Side-chain changes in a minibinder against phosphorylated carbohydrates phosphatase

The target was phosphorylated carbohydrates phosphatase from Pseudomonadota.

Target sequence: MPAETGGPTGHGEREVSDRWHVDAVLLDMDGTLLDTEKVYFDSLVAALNGCGYTDDVAALCHSMVGLPGPVCEAMLLDRYGAAFPLAEVNRAFIVHRDRMFDAALPLKSGAIELLDGLAAAACPIAIVTSSSRRTTERHLAIAGIRERFDTLLTLDDVTHGKPDPELYLKAAARLGVTPPACVAVEDSNHGVAAAHAAGAITLMVPDMAPPLEETRGKCAAVLPDLHAVLALLRERGAFGC

Starting minibinder sequence: SNKPEEIILLYQFRLPDGVEVFYFLRNGRPTLVVADPEAGISFESFDTDDEVLARVREVLPDYRWEMRDGRLVVFR

Predicted complex (target, then binder):
Amino acid sequence: MPAETGGPTGHGEREVSDRWHVDAVLLDMDGTLLDTEKVYFDSLVAALNGCGYTDDVAALCHSMVGLPGPVCEAMLLDRYGAAFPLAEVNRAFIVHRDRMFDAALPLKSGAIELLDGLAAAACPIAIVTSSSRRTTERHLAIAGIRERFDTLLTLDDVTHGKPDPELYLKAAARLGVTPPACVAVEDSNHGVAAAHAAGAITLMVPDMAPPLEETRGKCAAVLPDLHAVLALLRERGAFGC
Amino acid sequence: SNKPEEIILLYQFRLPDGVEVFYFLRNGRPTLVVADPEAGISFESFDTDDEVLARVREVLPDYRWEMRDGRLVVFR
């Protein structure tokens, strides 16, 4: 195998500096650390079925994966009409969701390993989520990882939610780091757009929605799970923290 | 239809009075959801972004709405 000779050192010769300067890792919650989208999907299907709605329910619920609650409610009312028993379905959804969370809050594959690896590197981390602070606190506590985060950036902290960069910009500022020195980990197209627009090195681990063509262009990598994220960070990360 | 709709969330706003605004593409069509704690949830699809801008200005006139670099933004 021929050896490749490098030119002068510097930005143009990046084989030694294929590494990213990483001062913090900014982590999405739902669909990234927590397998909450699967829980929401399964719980909504069960709630709809239990209320007598069975036609094309799986397709409808797939359409709503990763969407905010009010959007999902609007879609249900649009699909089934104003007489749709939204309150009854919501109550059934909550019962199913809470039962699944109480049995086991599903962490995404590699979540604990990633968090442990970042802690071992003394790398600052923050949650950056489209969820409210109340929901974020609750779900992280149920998952047993709340105490790993001193910094939570939630929808309550911004006017402009994802895909606007505001959440990621504020997260970097609260950690006292610049966005180009951050790695962001996201599962969604709009989350990648937010992190990329903030200037963070953006990694995507798709959950239930595949990356759009334009989303792929915003990612430094698209990876199958958080084990792969940790491996890539160990290979390419130059942690200055 | 028996296959999932394509939903691409473009913008999400949380306003100081608790109103939330969601702008997304539903099968490529501009769609607006306004969730008002007092007035309820509205859902409407449009043909163009200009129609969305006109609607948010009509429904939420206490806020200034603009398109900047192809992005919908809001100010108090």

Every structure and binding outcome described here was predicted by computation, and none was measured.

The starting design was the initial template, the best design so far, against which each mutant was judged. Changing binder proline 4 to phenylalanine, glutamate 5 to aspartate and arginine 14 to lysine reduced predicted binding. Phe4 still lay against target Ala59 and His62, and Lys14 kept the arginine's contacts. Asp5 lost the backbone hydrogen bond to target Ser63, a possible cause, although the changes were not separated.

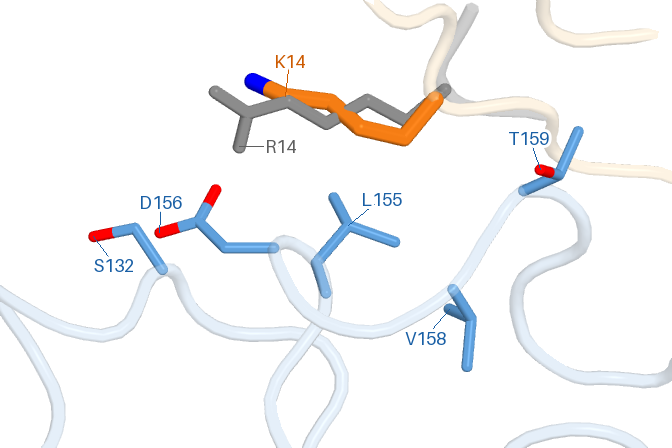
Binder arginine 14 (gray) to lysine (orange), with target residues including Leu155, Asp156 and Thr159 in blue. In every panel, a dashed line is a polar contact in that particular model; the discussion ignores those that don't recur across predictions.

Arginine 14 to lysine with phenylalanine 43 to leucine left predicted binding essentially unchanged. Lys14 retained the salt bridge to target Asp156 and the backbone hydrogen bond to Thr159, but lost contact with Leu155. Leu43, on the fourth strand, added target Met75 to that position's helical partners, Ala74 and Asp78.

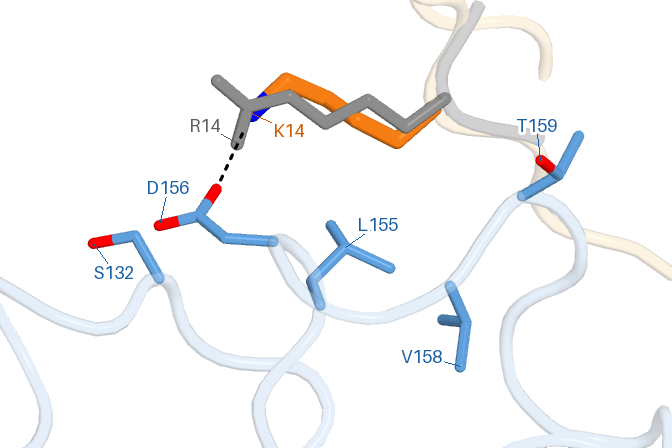
Arginine 14 to lysine, beside target Leu155, Asp156 and Thr159.

With lysine 3 changed to threonine and glutamine 12 to aspartate, predicted binding was reduced. Position 3 only grazed target Ala59 in either form. Asp12, on the first strand, stayed against target Gly161, but the hydrogen bond between their backbones disappeared, which may have loosened the strand from this target loop.

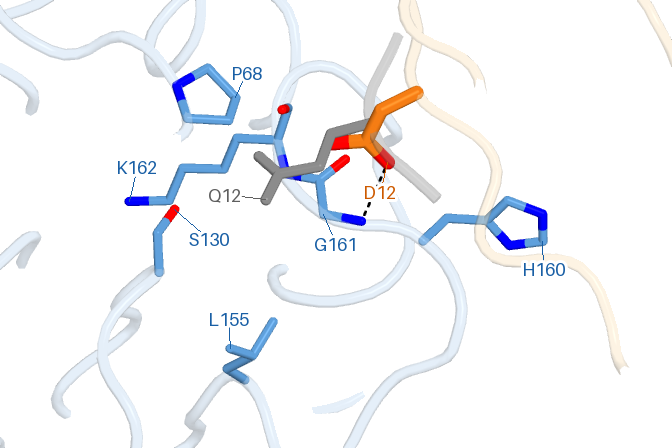
Glutamine 12 to aspartate, near target His160, Gly161 and Lys162.

A mutant combining glutamate 5 to arginine, leucine 9 to isoleucine and phenylalanine 22 to tyrosine showed greatly reduced predicted binding. Ile9 and Tyr22 preserved the earlier contacts, and Ile9 added target Leu67. The damage appeared to lie in the binder's N-terminal loop, where Arg5 lost the bond to target Ser63 and Pro4 left target Ala59 and His62.

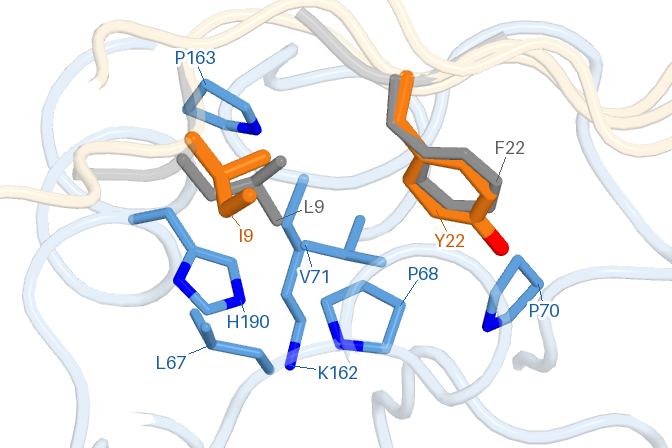
Leucine 9 to isoleucine and phenylalanine 22 to tyrosine, with target Leu67, Pro68, Pro70, Val71 and His190.

Phenylalanine 43 to leucine, made alone, improved predicted binding, and this mutant became the template. Leu43 again reached target Met75 as well as Ala74 and Asp78, suggesting that a branched aliphatic chain fitted this helix better than a flat ring. By inference, Lys14 had offset that benefit in the earlier pairing.

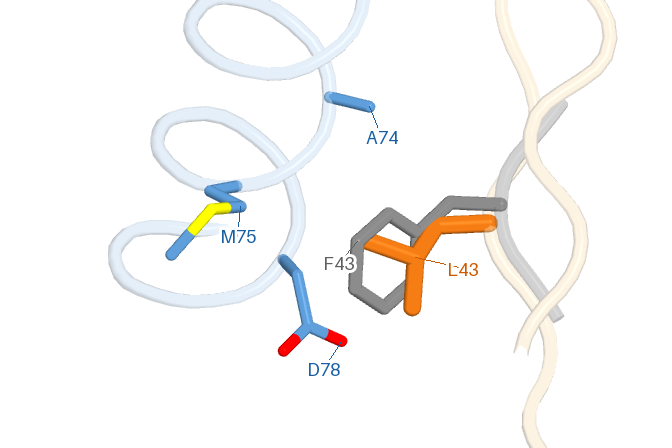
Phenylalanine 43 to leucine, against target Ala74, Met75 and Asp78.

Changing proline 4 to isoleucine, glutamate 6 to tryptophan and glutamate 20 to tyrosine reduced predicted binding. Trp6 gained contact with target His62, and Tyr20 with target Leu155. However, Ile4 gave up target Ala59 and His62, and Glu5 lost its bond to target Ser63. The new aromatic contacts apparently did not compensate.

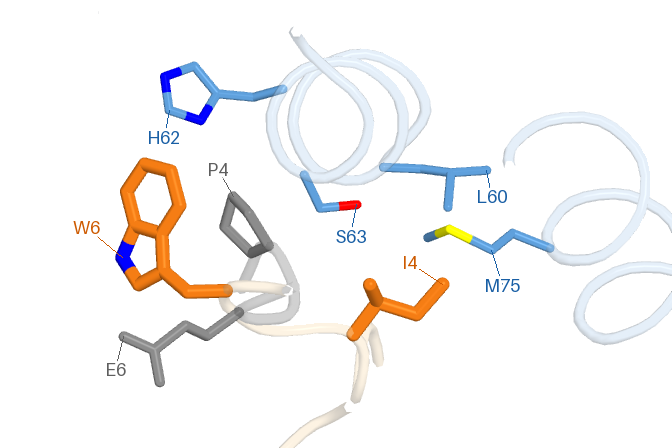
Proline 4 to isoleucine and glutamate 6 to tryptophan, near target His62 and Ser63, with the old binder laid onto the new pose.

When glutamine 12 was changed to threonine, phenylalanine 24 to valine and leucine 43 to glutamate, predicted binding was sharply reduced. Thr12 kept its contacts and added a hydrogen bond to the backbone of target Lys162, while Val24 still touched target Val71. Glu43 lost target Met75 and brought a negative charge close to target Asp78, making repulsion a plausible contributor.

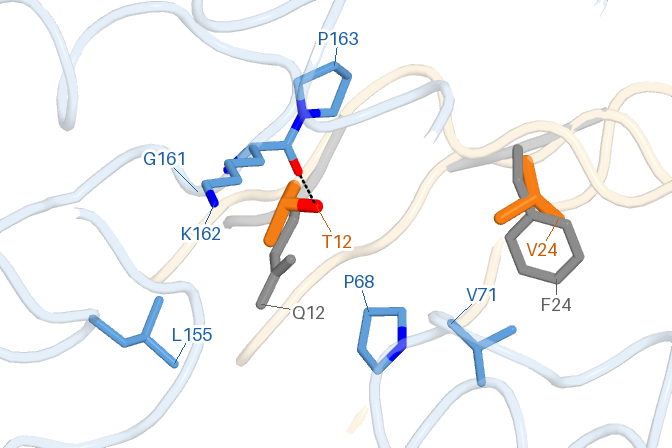
Glutamine 12 to threonine and phenylalanine 24 to valine, with target Val71, Gly161 and Lys162.

Glutamate 5 to aspartate, glutamate 6 to arginine and arginine 14 to lysine together made no appreciable difference to predicted binding. This time Asp5 held the backbone bond to target Ser63, so aspartate did not necessarily break it. Position 6 remained at the fringe of target Leu212, and Lys14 preserved the bonds to target Asp156 and Thr159 while touching Leu155.

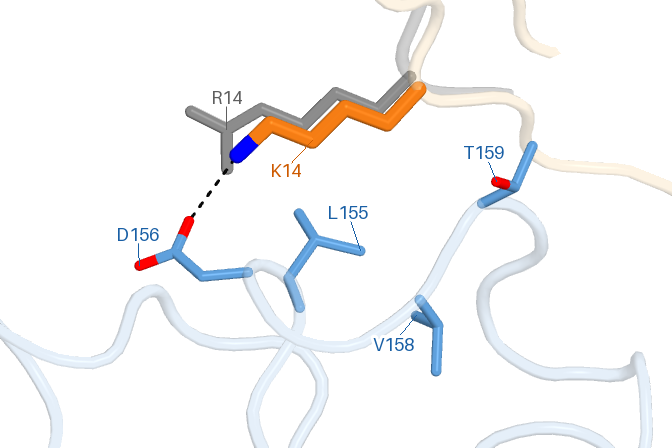
Arginine 14 to lysine, with target Leu155, Asp156, Val158 and Thr159.

The single change of glutamate 20 to isoleucine reduced predicted binding. On the second strand, Glu20 had only brushed target Pro70 and Leu155, and Ile20 made no lasting contact, although binder Leu9 gained target Pro163. These small differences did not explain the result.

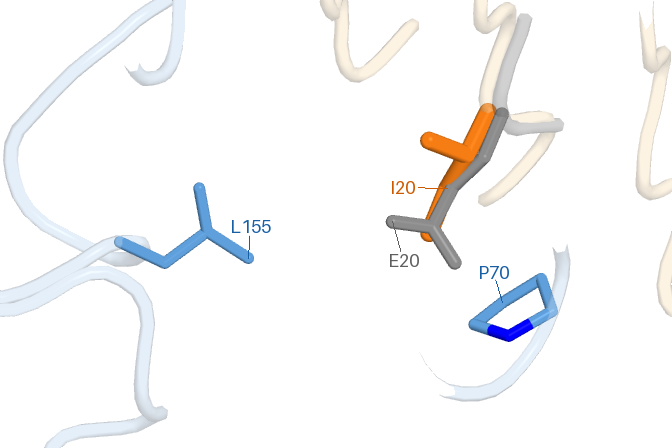
Glutamate 20 to isoleucine, near target Pro70 and Leu155.

For glutamate 5 to histidine, predicted binding was reduced. The backbone hydrogen bond to target Ser63 was lost, as was the packing of binder Gln12 against target Gly161 and of binder Leu43 against target Asp78. Because the bond involved the main chain, the side chain probably acted indirectly, through the position of the loop.

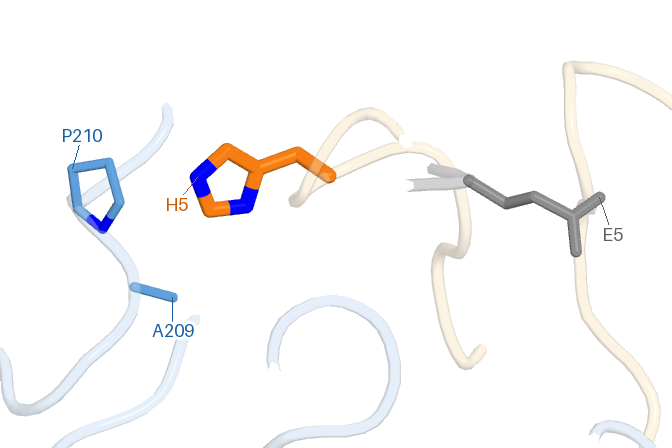
Glutamate 5 to histidine, with target Ala209 and Pro210 and the old binder laid onto the new pose.

Changing phenylalanine 24 to tryptophan greatly reduced predicted binding. This second-strand residue kept target Val71 and even added Met75, so the contacts alone gave no explanation. The larger indole ring may have been difficult to accommodate against the helix.

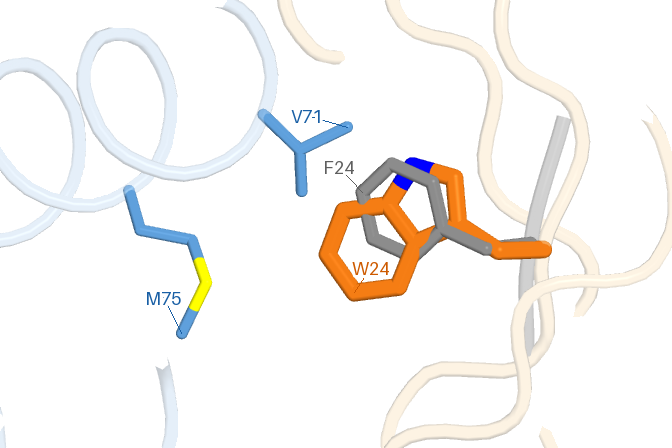
Phenylalanine 24 to tryptophan, against target Val71 and Met75.

A mutant carrying arginine 14 to threonine, phenylalanine 22 to valine and leucine 43 to valine had reduced predicted binding. Each smaller side chain gave up something on the target: Thr14 the salt bridge to Asp156, Val22 the contact with Pro70, and Val43 both Met75 and Asp78. Binder Glu20 and Val33 now touched target Pro70, seemingly without making up the loss.

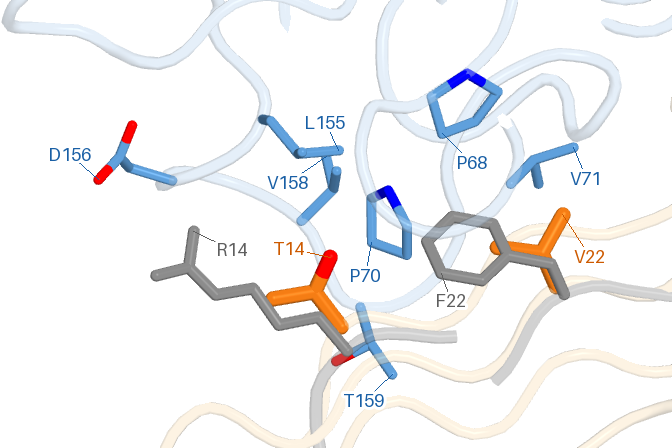
Phenylalanine 22 to valine and arginine 14 to threonine, with target Pro68, Pro70, Val71, Asp156 and Thr159.

With phenylalanine 13 changed to isoleucine, phenylalanine 24 to valine and alanine 39 to glutamate, predicted binding was improved, and all three changes entered the template. Ile13 touched target Thr159 as well as His160, whereas Val24 lost target Val71 and position 39 had no stable partner before or after. Isoleucine, which favors strand conformations, was the likeliest source of the gain, but it was not tested alone.

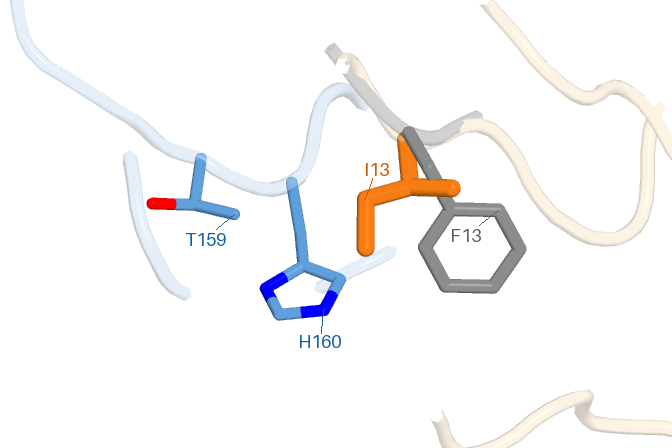
Phenylalanine 13 to isoleucine, beside target Thr159 and His160.

Valine 24 to phenylalanine, together with aspartate 49 to proline, improved predicted binding and gave a new template. Phe24 recovered the contact with target Val71, while position 49, in the binder's helix, made no persistent target contact in either form. The restored hydrophobic packing offered the simplest explanation, though an effect of proline on the fold could not be excluded.

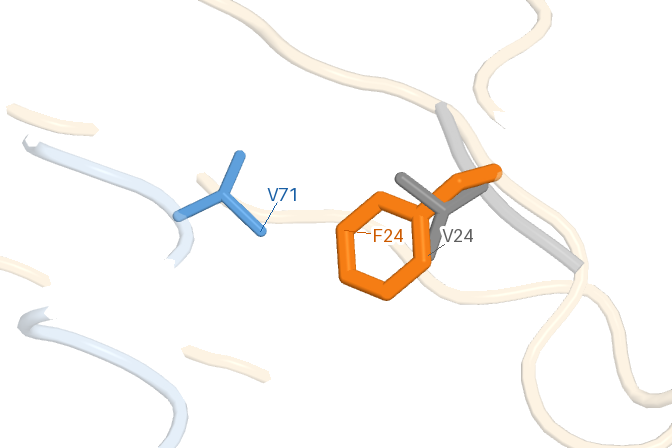
Valine 24 to phenylalanine, against target Val71.

After leucine 9 was changed to glutamate and arginine 14 to glutamine, predicted binding was severely reduced. Leu9 had rested against target Pro68, Pro163 and His190, and Glu9 held none of them. Nearby binder residues Ile8, Tyr11 and Gln12 also lost packing. Gln14 kept the backbone bond to target Thr159, and Arg14 had no salt bridge in this template, so placing a charge on the largely nonpolar patch at position 9 seemed the greater problem.

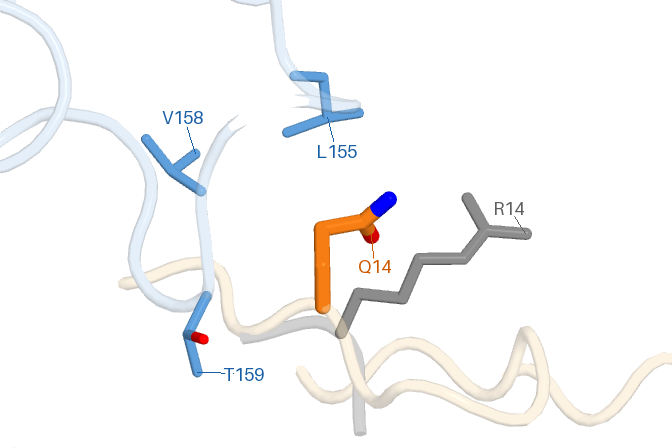
Arginine 14 to glutamine, with target Leu155, Val158 and Thr159.

Phenylalanine 22 to tyrosine, on its own, left predicted binding about the same, and the template was retained. Both rings covered target Pro68, Pro70 and Val71, and the hydroxyl added no contact. This suggested that Tyr22 had contributed little to the earlier loss alongside Arg5 and Ile9.

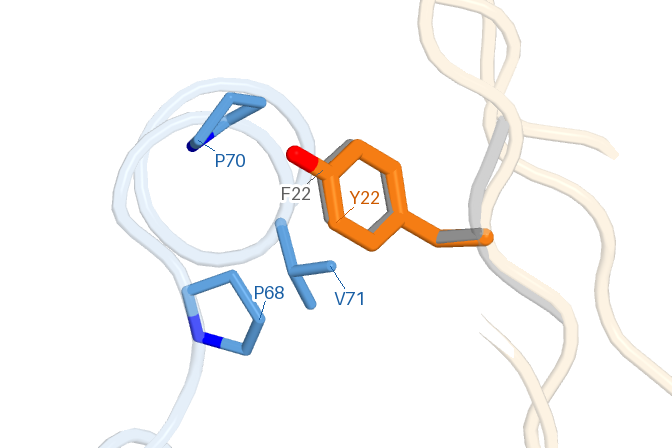
Phenylalanine 22 to tyrosine, against target Pro68, Pro70 and Val71.

Changing asparagine 2 to tryptophan, tyrosine 11 to leucine and phenylalanine 24 to tyrosine reduced predicted binding. Trp2 settled against target Asp56 and Ala59, and Tyr24 kept target Val71. Along the first strand, however, Leu11 scarcely reached target His160, Gln12 lost its hydrogen bond to target Lys162, and Ile13 lost target Thr159. These losses may have outweighed the added packing.

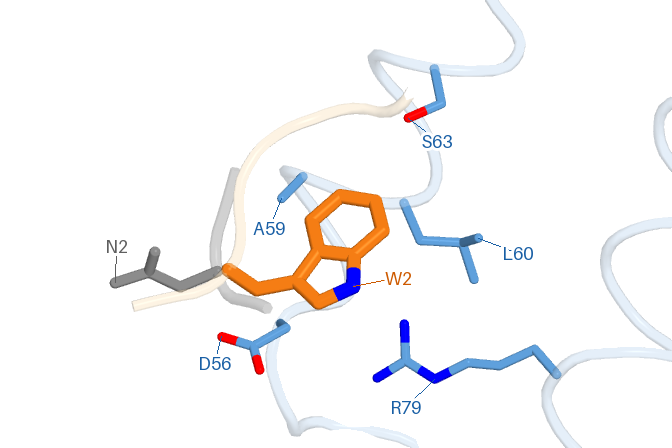
Asparagine 2 to tryptophan, near target Asp56, Ala59 and Leu60.

The best design overall therefore differed from the start by phenylalanine 13 to isoleucine, alanine 39 to glutamate, phenylalanine 43 to leucine and aspartate 49 to proline. Its predicted binding was greatly improved over the start, and its interface was modelled with confidence.

Final sequence: SNKPEEIILLYQIRLPDGVEVFYFLRNGRPTLVVADPEEGISLESFDTPDEVLARVREVLPDYRWEMRDGRLVVFR

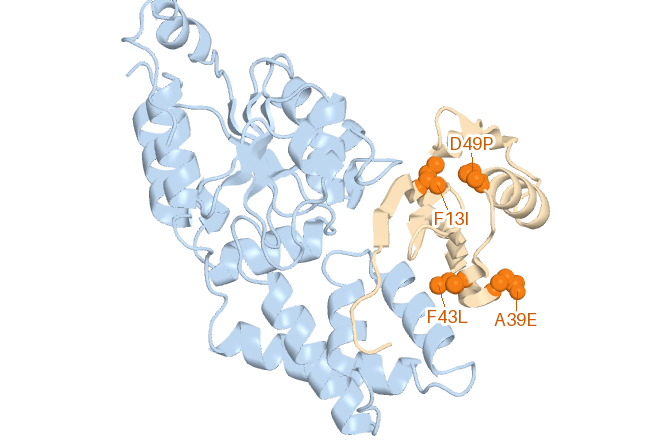
The final complex, with the target pale blue, the binder pale orange and the side chains that differ from the start as orange spheres.

Taken together, the predictions favored a binder whose first strand followed the target loop from Thr159 to Pro163, held by backbone hydrogen bonds from Gln12 and Arg14 and by packing from Tyr11 and Ile13. They favored a nonpolar residue such as leucine at position 9, facing target Pro68, Pro163 and His190, and an N-terminal loop with Pro4 and Glu5 against target Ala59, His62 and Ser63. Along the target helix from Pro70 to Asp78, the preferred binder residues were phenylalanine or tyrosine at 22, phenylalanine at 24 and leucine at 43, with Arg26 supplying a salt bridge to target Asp78. Single changes argued against histidine at 5, isoleucine at 20 and especially tryptophan at 24. Combined changes argued, less directly, against acidic residues at 9, 12 and 43, and against shortening the side chains at 11, 22 and 43.